# Mutations in a minibinder against a MarR family regulator

The chosen site on the MarR family transcriptional regulator from Pararhodobacter posed a mixed chemical problem. Arginines and lysine lay among nonpolar side chains and small serines, so a binder had to cover greasy surface while accommodating charges and hydroxyls that would otherwise face water.

Target sequence: MDYWFTDSLPYLLNRAGVALGETFSRRIARYDVTLPMYRVLAILRQTGPKSLGELSSLVSVEMSTLSRMIGTMAKAGQVTRIRPPENGRVVSIEITAKGAALADELMQIAMQFERGILGDMDAAAAEELKTLLRQISQRIDRL

Starting binder, a 79-residue helical miniprotein: SKKEKLKKLIDSGDDYLFDSFVLIDDLLDDYDVPEDLIKEYISKFNEYMKDGEYSDEEDKDLKSLARKILKEIEEQENQ

Modelled complex:
Amino acid sequence: MDYWFTDSLPYLLNRAGVALGETFSRRIARYDVTLPMYRVLAILRQTGPKSLGELSSLVSVEMSTLSRMIGTMAKAGQVTRIRPPENGRVVSIEITAKGAALADELMQIAMQFERGILGDMDAAAAEELKTLLRQISQRIDRL
Amino acid sequence: SKKEKLKKLIDSGDDYLFDSFVLIDDLLDDYDVPEDLIKEYISKFNEYMKDGEYSDEEDKDLKSLARKILKEIEEQENQ
């Protein structure tokens, strides 16, 4: 079996992932939104309120970094904190109407960006690629 | 004020470590708090808040550090 490092799965995924993140970050920079902030907005917009612990895991940042980001986003009116009356230790984050509008605009940019990347790729092939990537993630989690 | 809000959070006994962190982080722009104290606070915040869940002992420890930071800020305002 021939194994070429630049054809390896870890190399290909990392290279594409880094390029995607860097290019998309530049496209949204004029909104004063970093890539991690966009991910928070998108997650909250599409899935509803999330605890700080859930967000930290989903965005893969340390809690201090996330807390600073949320503070900045709350100051900008994009999110609010929800504190269950029975347990003040649980902090959940909810998107505001302003944050939702921003998330919708950024997701339109993200969809246009994805269409540009896929170009003339067959739609069935693009969906199969996503299915395979989801399967790969599940297989890695079981290692 | 931010200082007064921080004092209220710490003194209330409510579990608002996130809010305390955000207020402290904002206040640190305006005060010369010892770097070792800031580093200890951030390090323990990351450790204890990792999953968004913490014990009574971790809560007490972080609040103790937050009180030390508040004391530094108060001393600088009185100078």

All structures and binding outcomes here came from computation, and none was measured. Each design was made from, and compared with, the best one so far, called the reference.

## 1. Binder position 19

The first design had tyrosine in place of Asp19, which formed salt bridges from the binder's second helix to target Arg81 and Arg83. Predicted affinity fell sharply, and no reliable bound arrangement emerged. A bulky, neutral ring probably could not replace a negative charge beside these arginines.

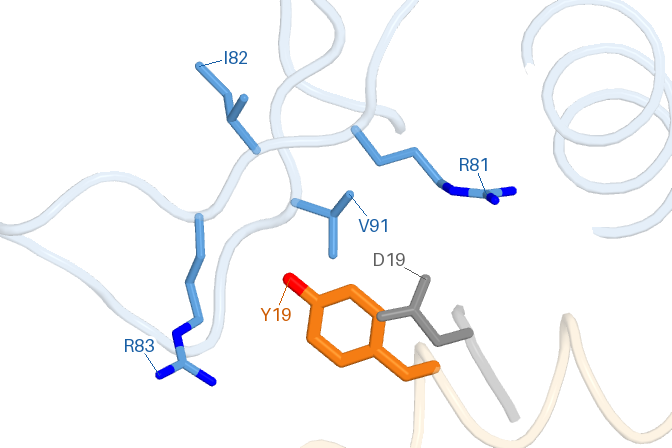
Tyrosine in place of Asp19 near target Arg81, Ile82, Arg83 and Val91, with the old side chain gray, the new one orange and target residues blue. In every panel, a dashed line is a polar contact in that particular model; the text counts only contacts that most of the models share.

## 2. Binder positions 25 and 54

Glutamate in place of Asp25 was combined with arginine in place of Tyr54. Asp25 lay against target Arg68 in a salt bridge, while Tyr54, in a loop, rested on target Arg89 and made a backbone hydrogen bond with it. The pair brought a large fall in predicted affinity and left the docking uncertain. Repulsion between the new arginine and Arg89 was plausible, but the longer acid at position 25 could also have contributed.

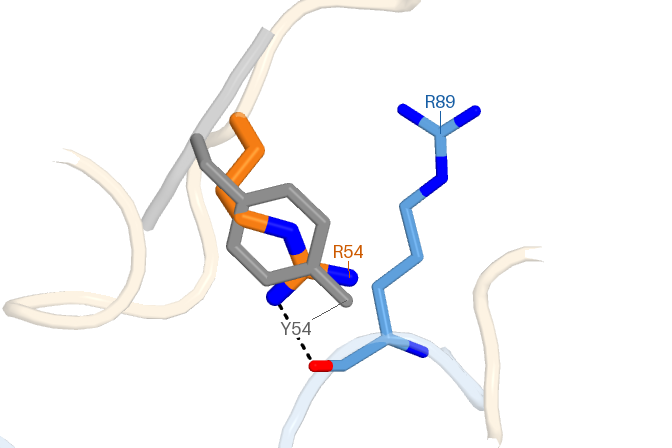
Arginine in place of Tyr54, beside target Arg89.

## 3. Binder position 42

Tyrosine was put in place of Ile42, a third-helix residue that only grazed target Ser64 and Arg68. Predicted affinity was essentially unchanged, and the mutation was not kept. The tyrosine remained just as peripheral. Elsewhere, binder Asp59 gained a salt bridge to target Arg89 as Asp15 lost its own, among other shifts that apparently balanced out.

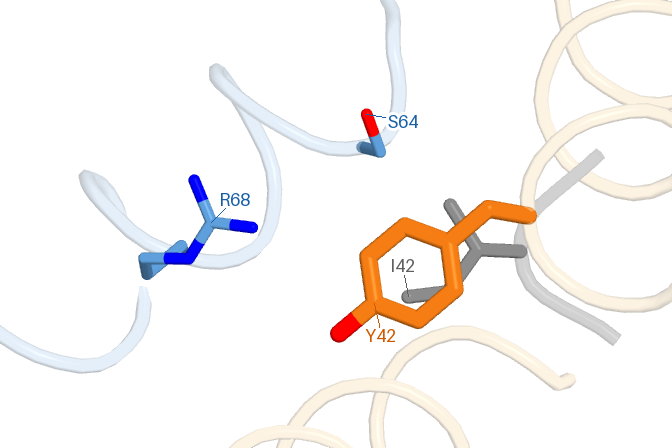
Tyrosine in place of Ile42, near target Ser64 and Arg68.

## 4. Binder position 26

This design carried leucine in place of Asp26, the salt-bridge partner of target Lys75. Predicted affinity fell steeply. The binder could no longer be placed with confidence, perhaps because a hydrocarbon side chain left the lysine's charge unanswered.

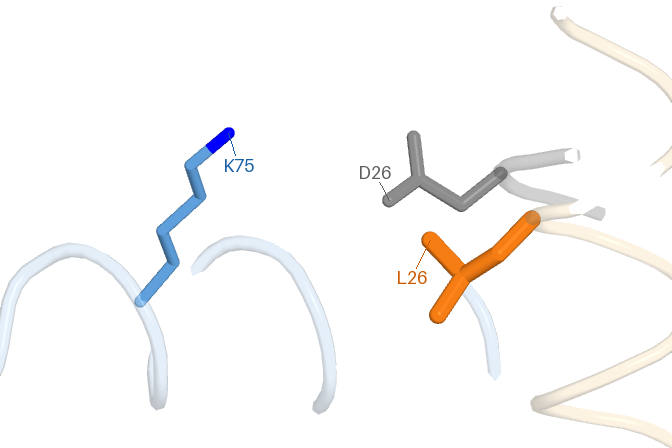
Leucine in place of Asp26, beside target Lys75.

## 5. Binder position 18

Tryptophan was introduced in place of Phe18, whose ring nestled among target Leu52, Ser67, Ile70, Arg81 and Val91. The result was a fall in predicted affinity. The indole kept most of those neighbors and hydrogen-bonded to Ser67, but lost Ile70. This suggested that the smaller ring fitted the largely nonpolar patch better, and that the added polar bond did not compensate.

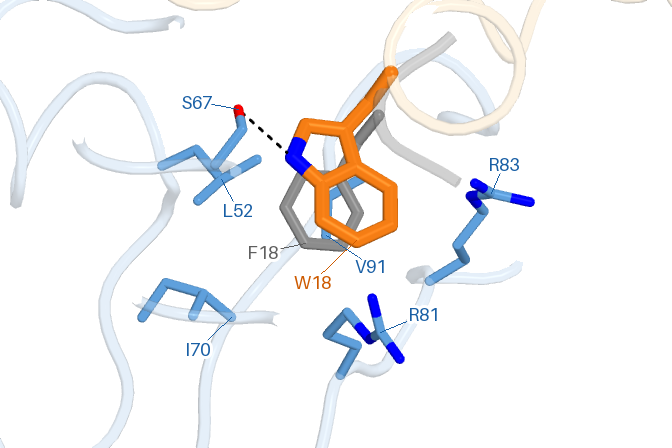
Tryptophan in place of Phe18, among target Leu52, Ser67, Ile70, Arg81, Arg83 and Val91.

## 6. Binder positions 45 and 56

Tryptophan in place of Phe45 came together with glutamine in place of Asp56. The phenylalanine covered target Met63, Ser64 and Ser67, and the aspartate paired with target Arg89. Predicted affinity fell far below that of the reference, with no dependable model of the complex. Crowding by the indole, loss of the charge, or both might have been responsible.

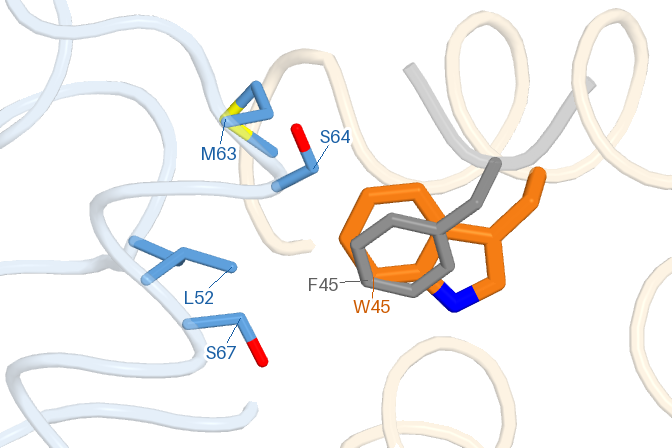
Tryptophan in place of Phe45, near target Leu52, Met63, Ser64 and Ser67.

## 7. Binder positions 55 and 56

Here aspartate stood in place of Ser55, which scarcely reached target Arg89, and glutamate in place of Asp56, which formed a salt bridge with it. Predicted affinity fell. Both new acids merely brushed Arg89, and the bridge was gone. Placement of the carboxylate seemed to matter more than added negative charge, although the mutations were not tested separately.

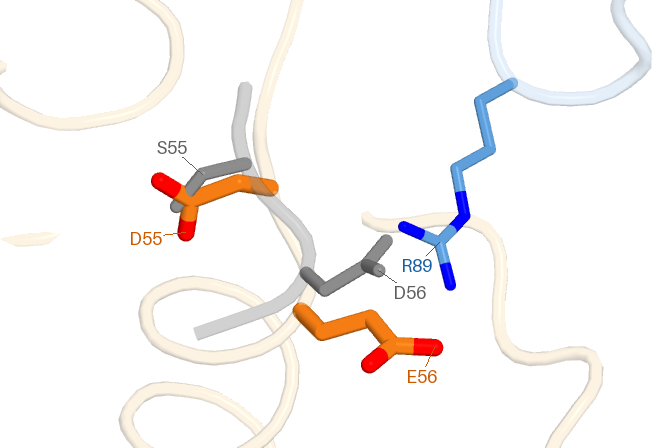
Aspartate in place of Ser55 and glutamate in place of Asp56, near target Arg89.

## 8. Binder position 54

Isoleucine in place of Tyr54 altered the residue that lay along target Arg89. A large fall in predicted affinity followed, and the binding mode became unclear. A branched aliphatic group presumably could not reproduce the flat face that an aromatic ring offers an arginine, and it may also have disturbed the loop.

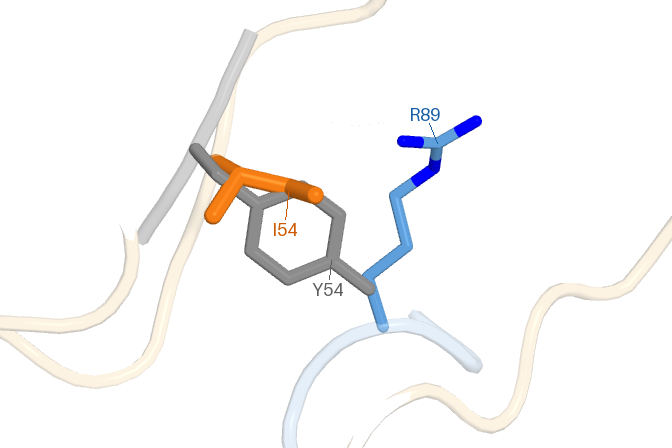
Isoleucine in place of Tyr54, beside target Arg89.

## 9. Binder positions 19 and 46

Glutamate in place of Asp19 was paired with aspartate in place of Asn46. Asp19 bridged target Arg81 and Arg83, while Asn46 contacted target Glu62 and Ser64, hydrogen-bonding to the serine's side chain and backbone. Predicted affinity rose, and this design became the reference.

Glu19 retained only the Arg83 bridge, and binder Val22 came against target Ser67. Asp46 kept the Ser64 bonds and added one to the backbone of target Met63, despite the like charge of Glu62 nearby. A carboxylate suits the exposed amides at the start of a helix, which may explain the gain, but neither mutation was isolated.

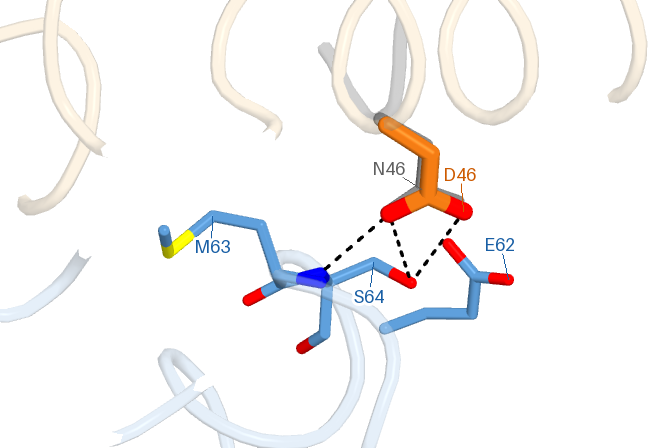
Aspartate in place of Asn46, near target Glu62, Met63 and Ser64.

## 10. Binder position 54

The next design had asparagine in place of Tyr54, the ring against target Arg89. Predicted affinity fell heavily, and no convincing complex was obtained. The small, neutral amide probably offered the arginine too little surface.

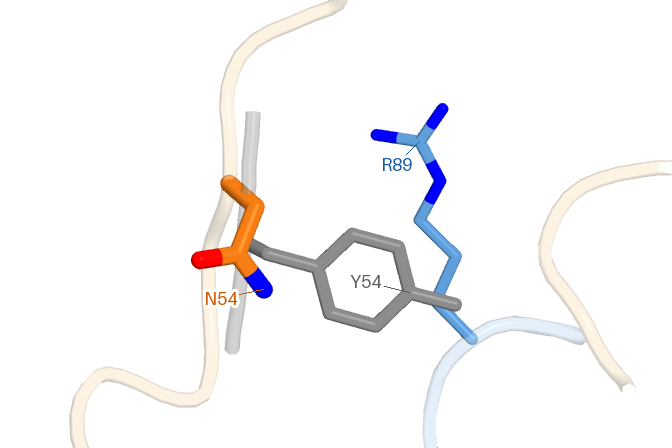
Asparagine in place of Tyr54 near target Arg89, with the variant laid onto the earlier design's pose.

## 11. Binder position 21

Glutamine was placed at the site of Phe21, which lay over target Ser64 and Ser67. Predicted affinity fell by a wide margin, leaving the binder's position unresolved. Although serines are polar, their small size may leave a shallow surface better covered by a rigid ring than by a flexible amide.

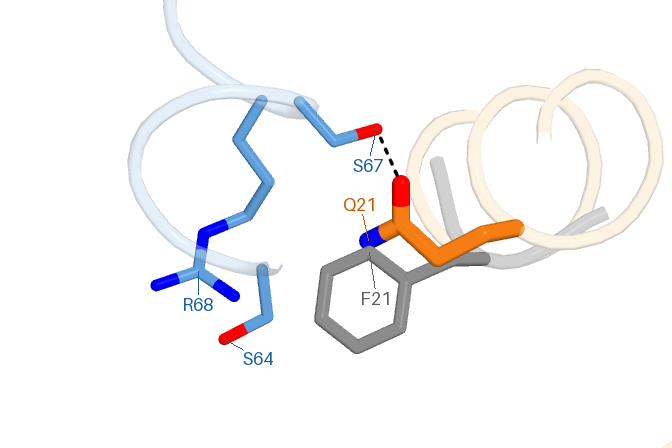
Glutamine in place of Phe21, near target Ser64, Ser67 and Arg68.

## 12. Binder position 51

Threonine in place of Asp51 changed a loop residue in only glancing contact with target Gly53. The fall in predicted affinity was large, and no trustworthy docking remained. So faint a contact did not explain the result; an effect on the loop's shape was possible.

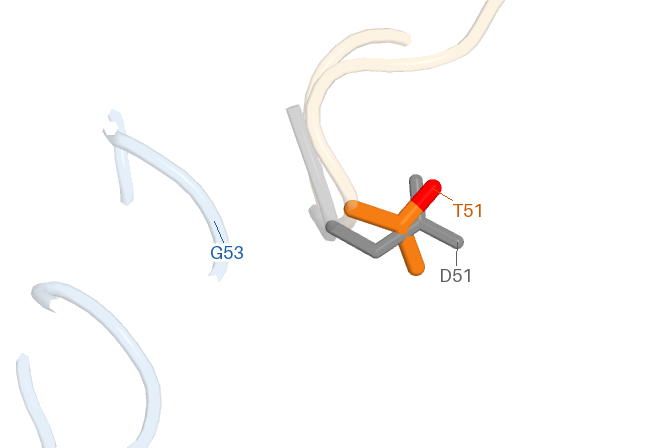
Threonine in place of Asp51, near target Gly53.

## 13. Binder position 45

Tyrosine in place of Phe45 added a hydroxyl to the ring covering target Met63, Ser64 and Ser67. Predicted affinity rose, making this the new reference. The ring kept its packing and gained a hydrogen bond to Ser67, a likely source of the improvement. Binder Glu19 also regained the bridge to target Arg81, while Val22 lost its packing with target Ser67, and Asp46 with target Glu62.

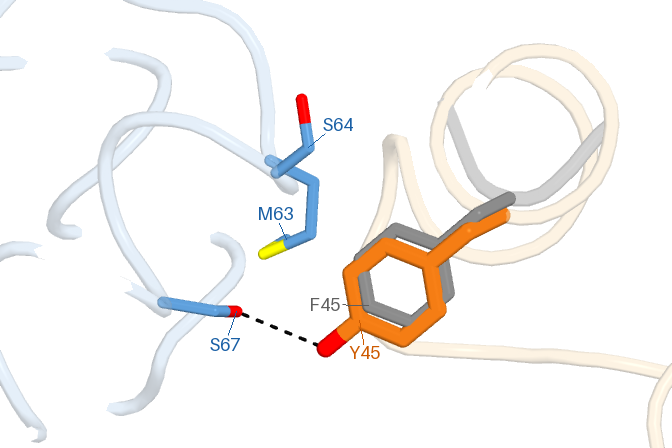
Tyrosine in place of Phe45, against target Met63, Ser64 and Ser67.

## 14. Binder position 19

Lysine in place of Glu19 reversed the charge that paired with target Arg81 and Arg83. Predicted affinity fell markedly. The lysine found no lasting partner, and binder Asp15 lost a backbone hydrogen bond with Arg83. Together with the tyrosine result, this pointed to a need for an acid here.

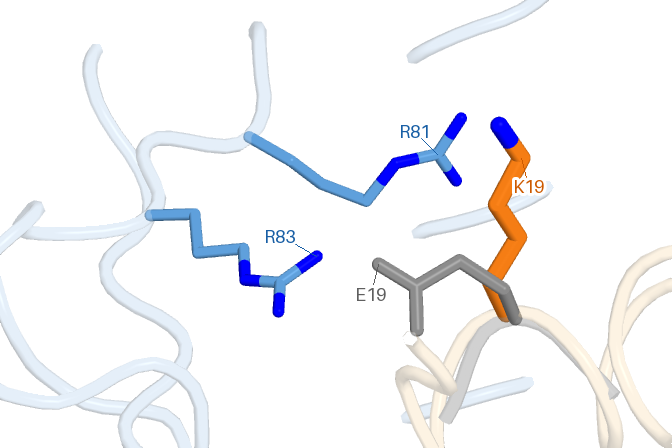
Lysine in place of Glu19, near target Arg81 and Arg83.

## 15. Binder positions 49 and 54

This design combined tyrosine in place of Met49, which touched target Met63, with aspartate in place of Tyr54, which rested on target Arg89. Predicted affinity fell. Tyr49 still met Met63, but Asp54 held no persistent contact, and the salt bridges from binder Asp56 to Arg89 and from Glu19 to target Arg81 disappeared. Losing the ring was again a likely cost. The fall was milder than with other replacements of Tyr54, though the paired mutations left the reason open.

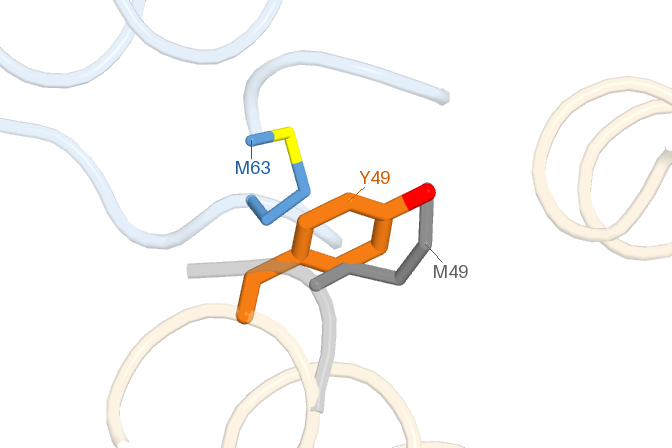
Tyrosine in place of Met49, beside target Met63.

## 16. Binder position 50

Arginine was set in place of Lys50, a loop residue at the fringe of target Met63. Predicted affinity rose, and the mutation was kept. Arg50 made no stable contact with the target, so the interface offered no direct explanation.

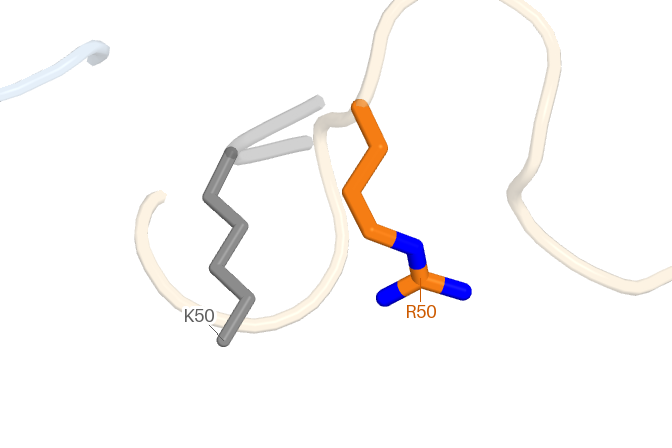
Arginine in place of Lys50, with the old binder laid onto the new pose and no target residue close enough to be drawn.

## The final design

Design 16 was the best overall, carrying Glu19, Tyr45, Asp46 and Arg50. Its interface was modelled with confidence, and its predicted affinity was far above that of the starting binder.

Final sequence: SKKEKLKKLIDSGDDYLFESFVLIDDLLDDYDVPEDLIKEYISKYDEYMRDGEYSDEEDKDLKSLARKILKEIEEQENQ

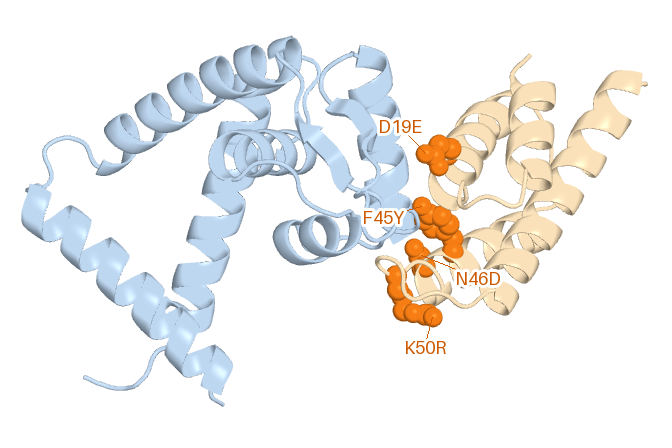
The whole final complex, with the target pale blue, the binder pale orange and side chains that differ from the start as orange spheres.

## What the predictions favored

The predictions favored binder acids facing the target's basic residues: position 19 at Arg81 and Arg83, Asp26 at Lys75 and, with less direct evidence, Asp25 at Arg68 and Asp56 at Arg89. They also favored aromatic rings matched to their surroundings, with Phe18 in the patch around target Leu52 and Ile70, Phe21 over Ser64 and Ser67, Tyr45 hydrogen-bonded to Ser67, and Tyr54 against Arg89.

Binder Asp46, favored alongside Glu19, engaged the target backbone at Met63 and Ser64. Binder Asp51 was worth retaining, and in the final model it hydrogen-bonded to target Ser51 and the backbone of Gly53. Arg50 was preferred for no evident reason. The changes to avoid, on these predictions, were removing or reversing the interface's negative charges, enlarging Phe18 to tryptophan, and giving up the rings at positions 21 and 54.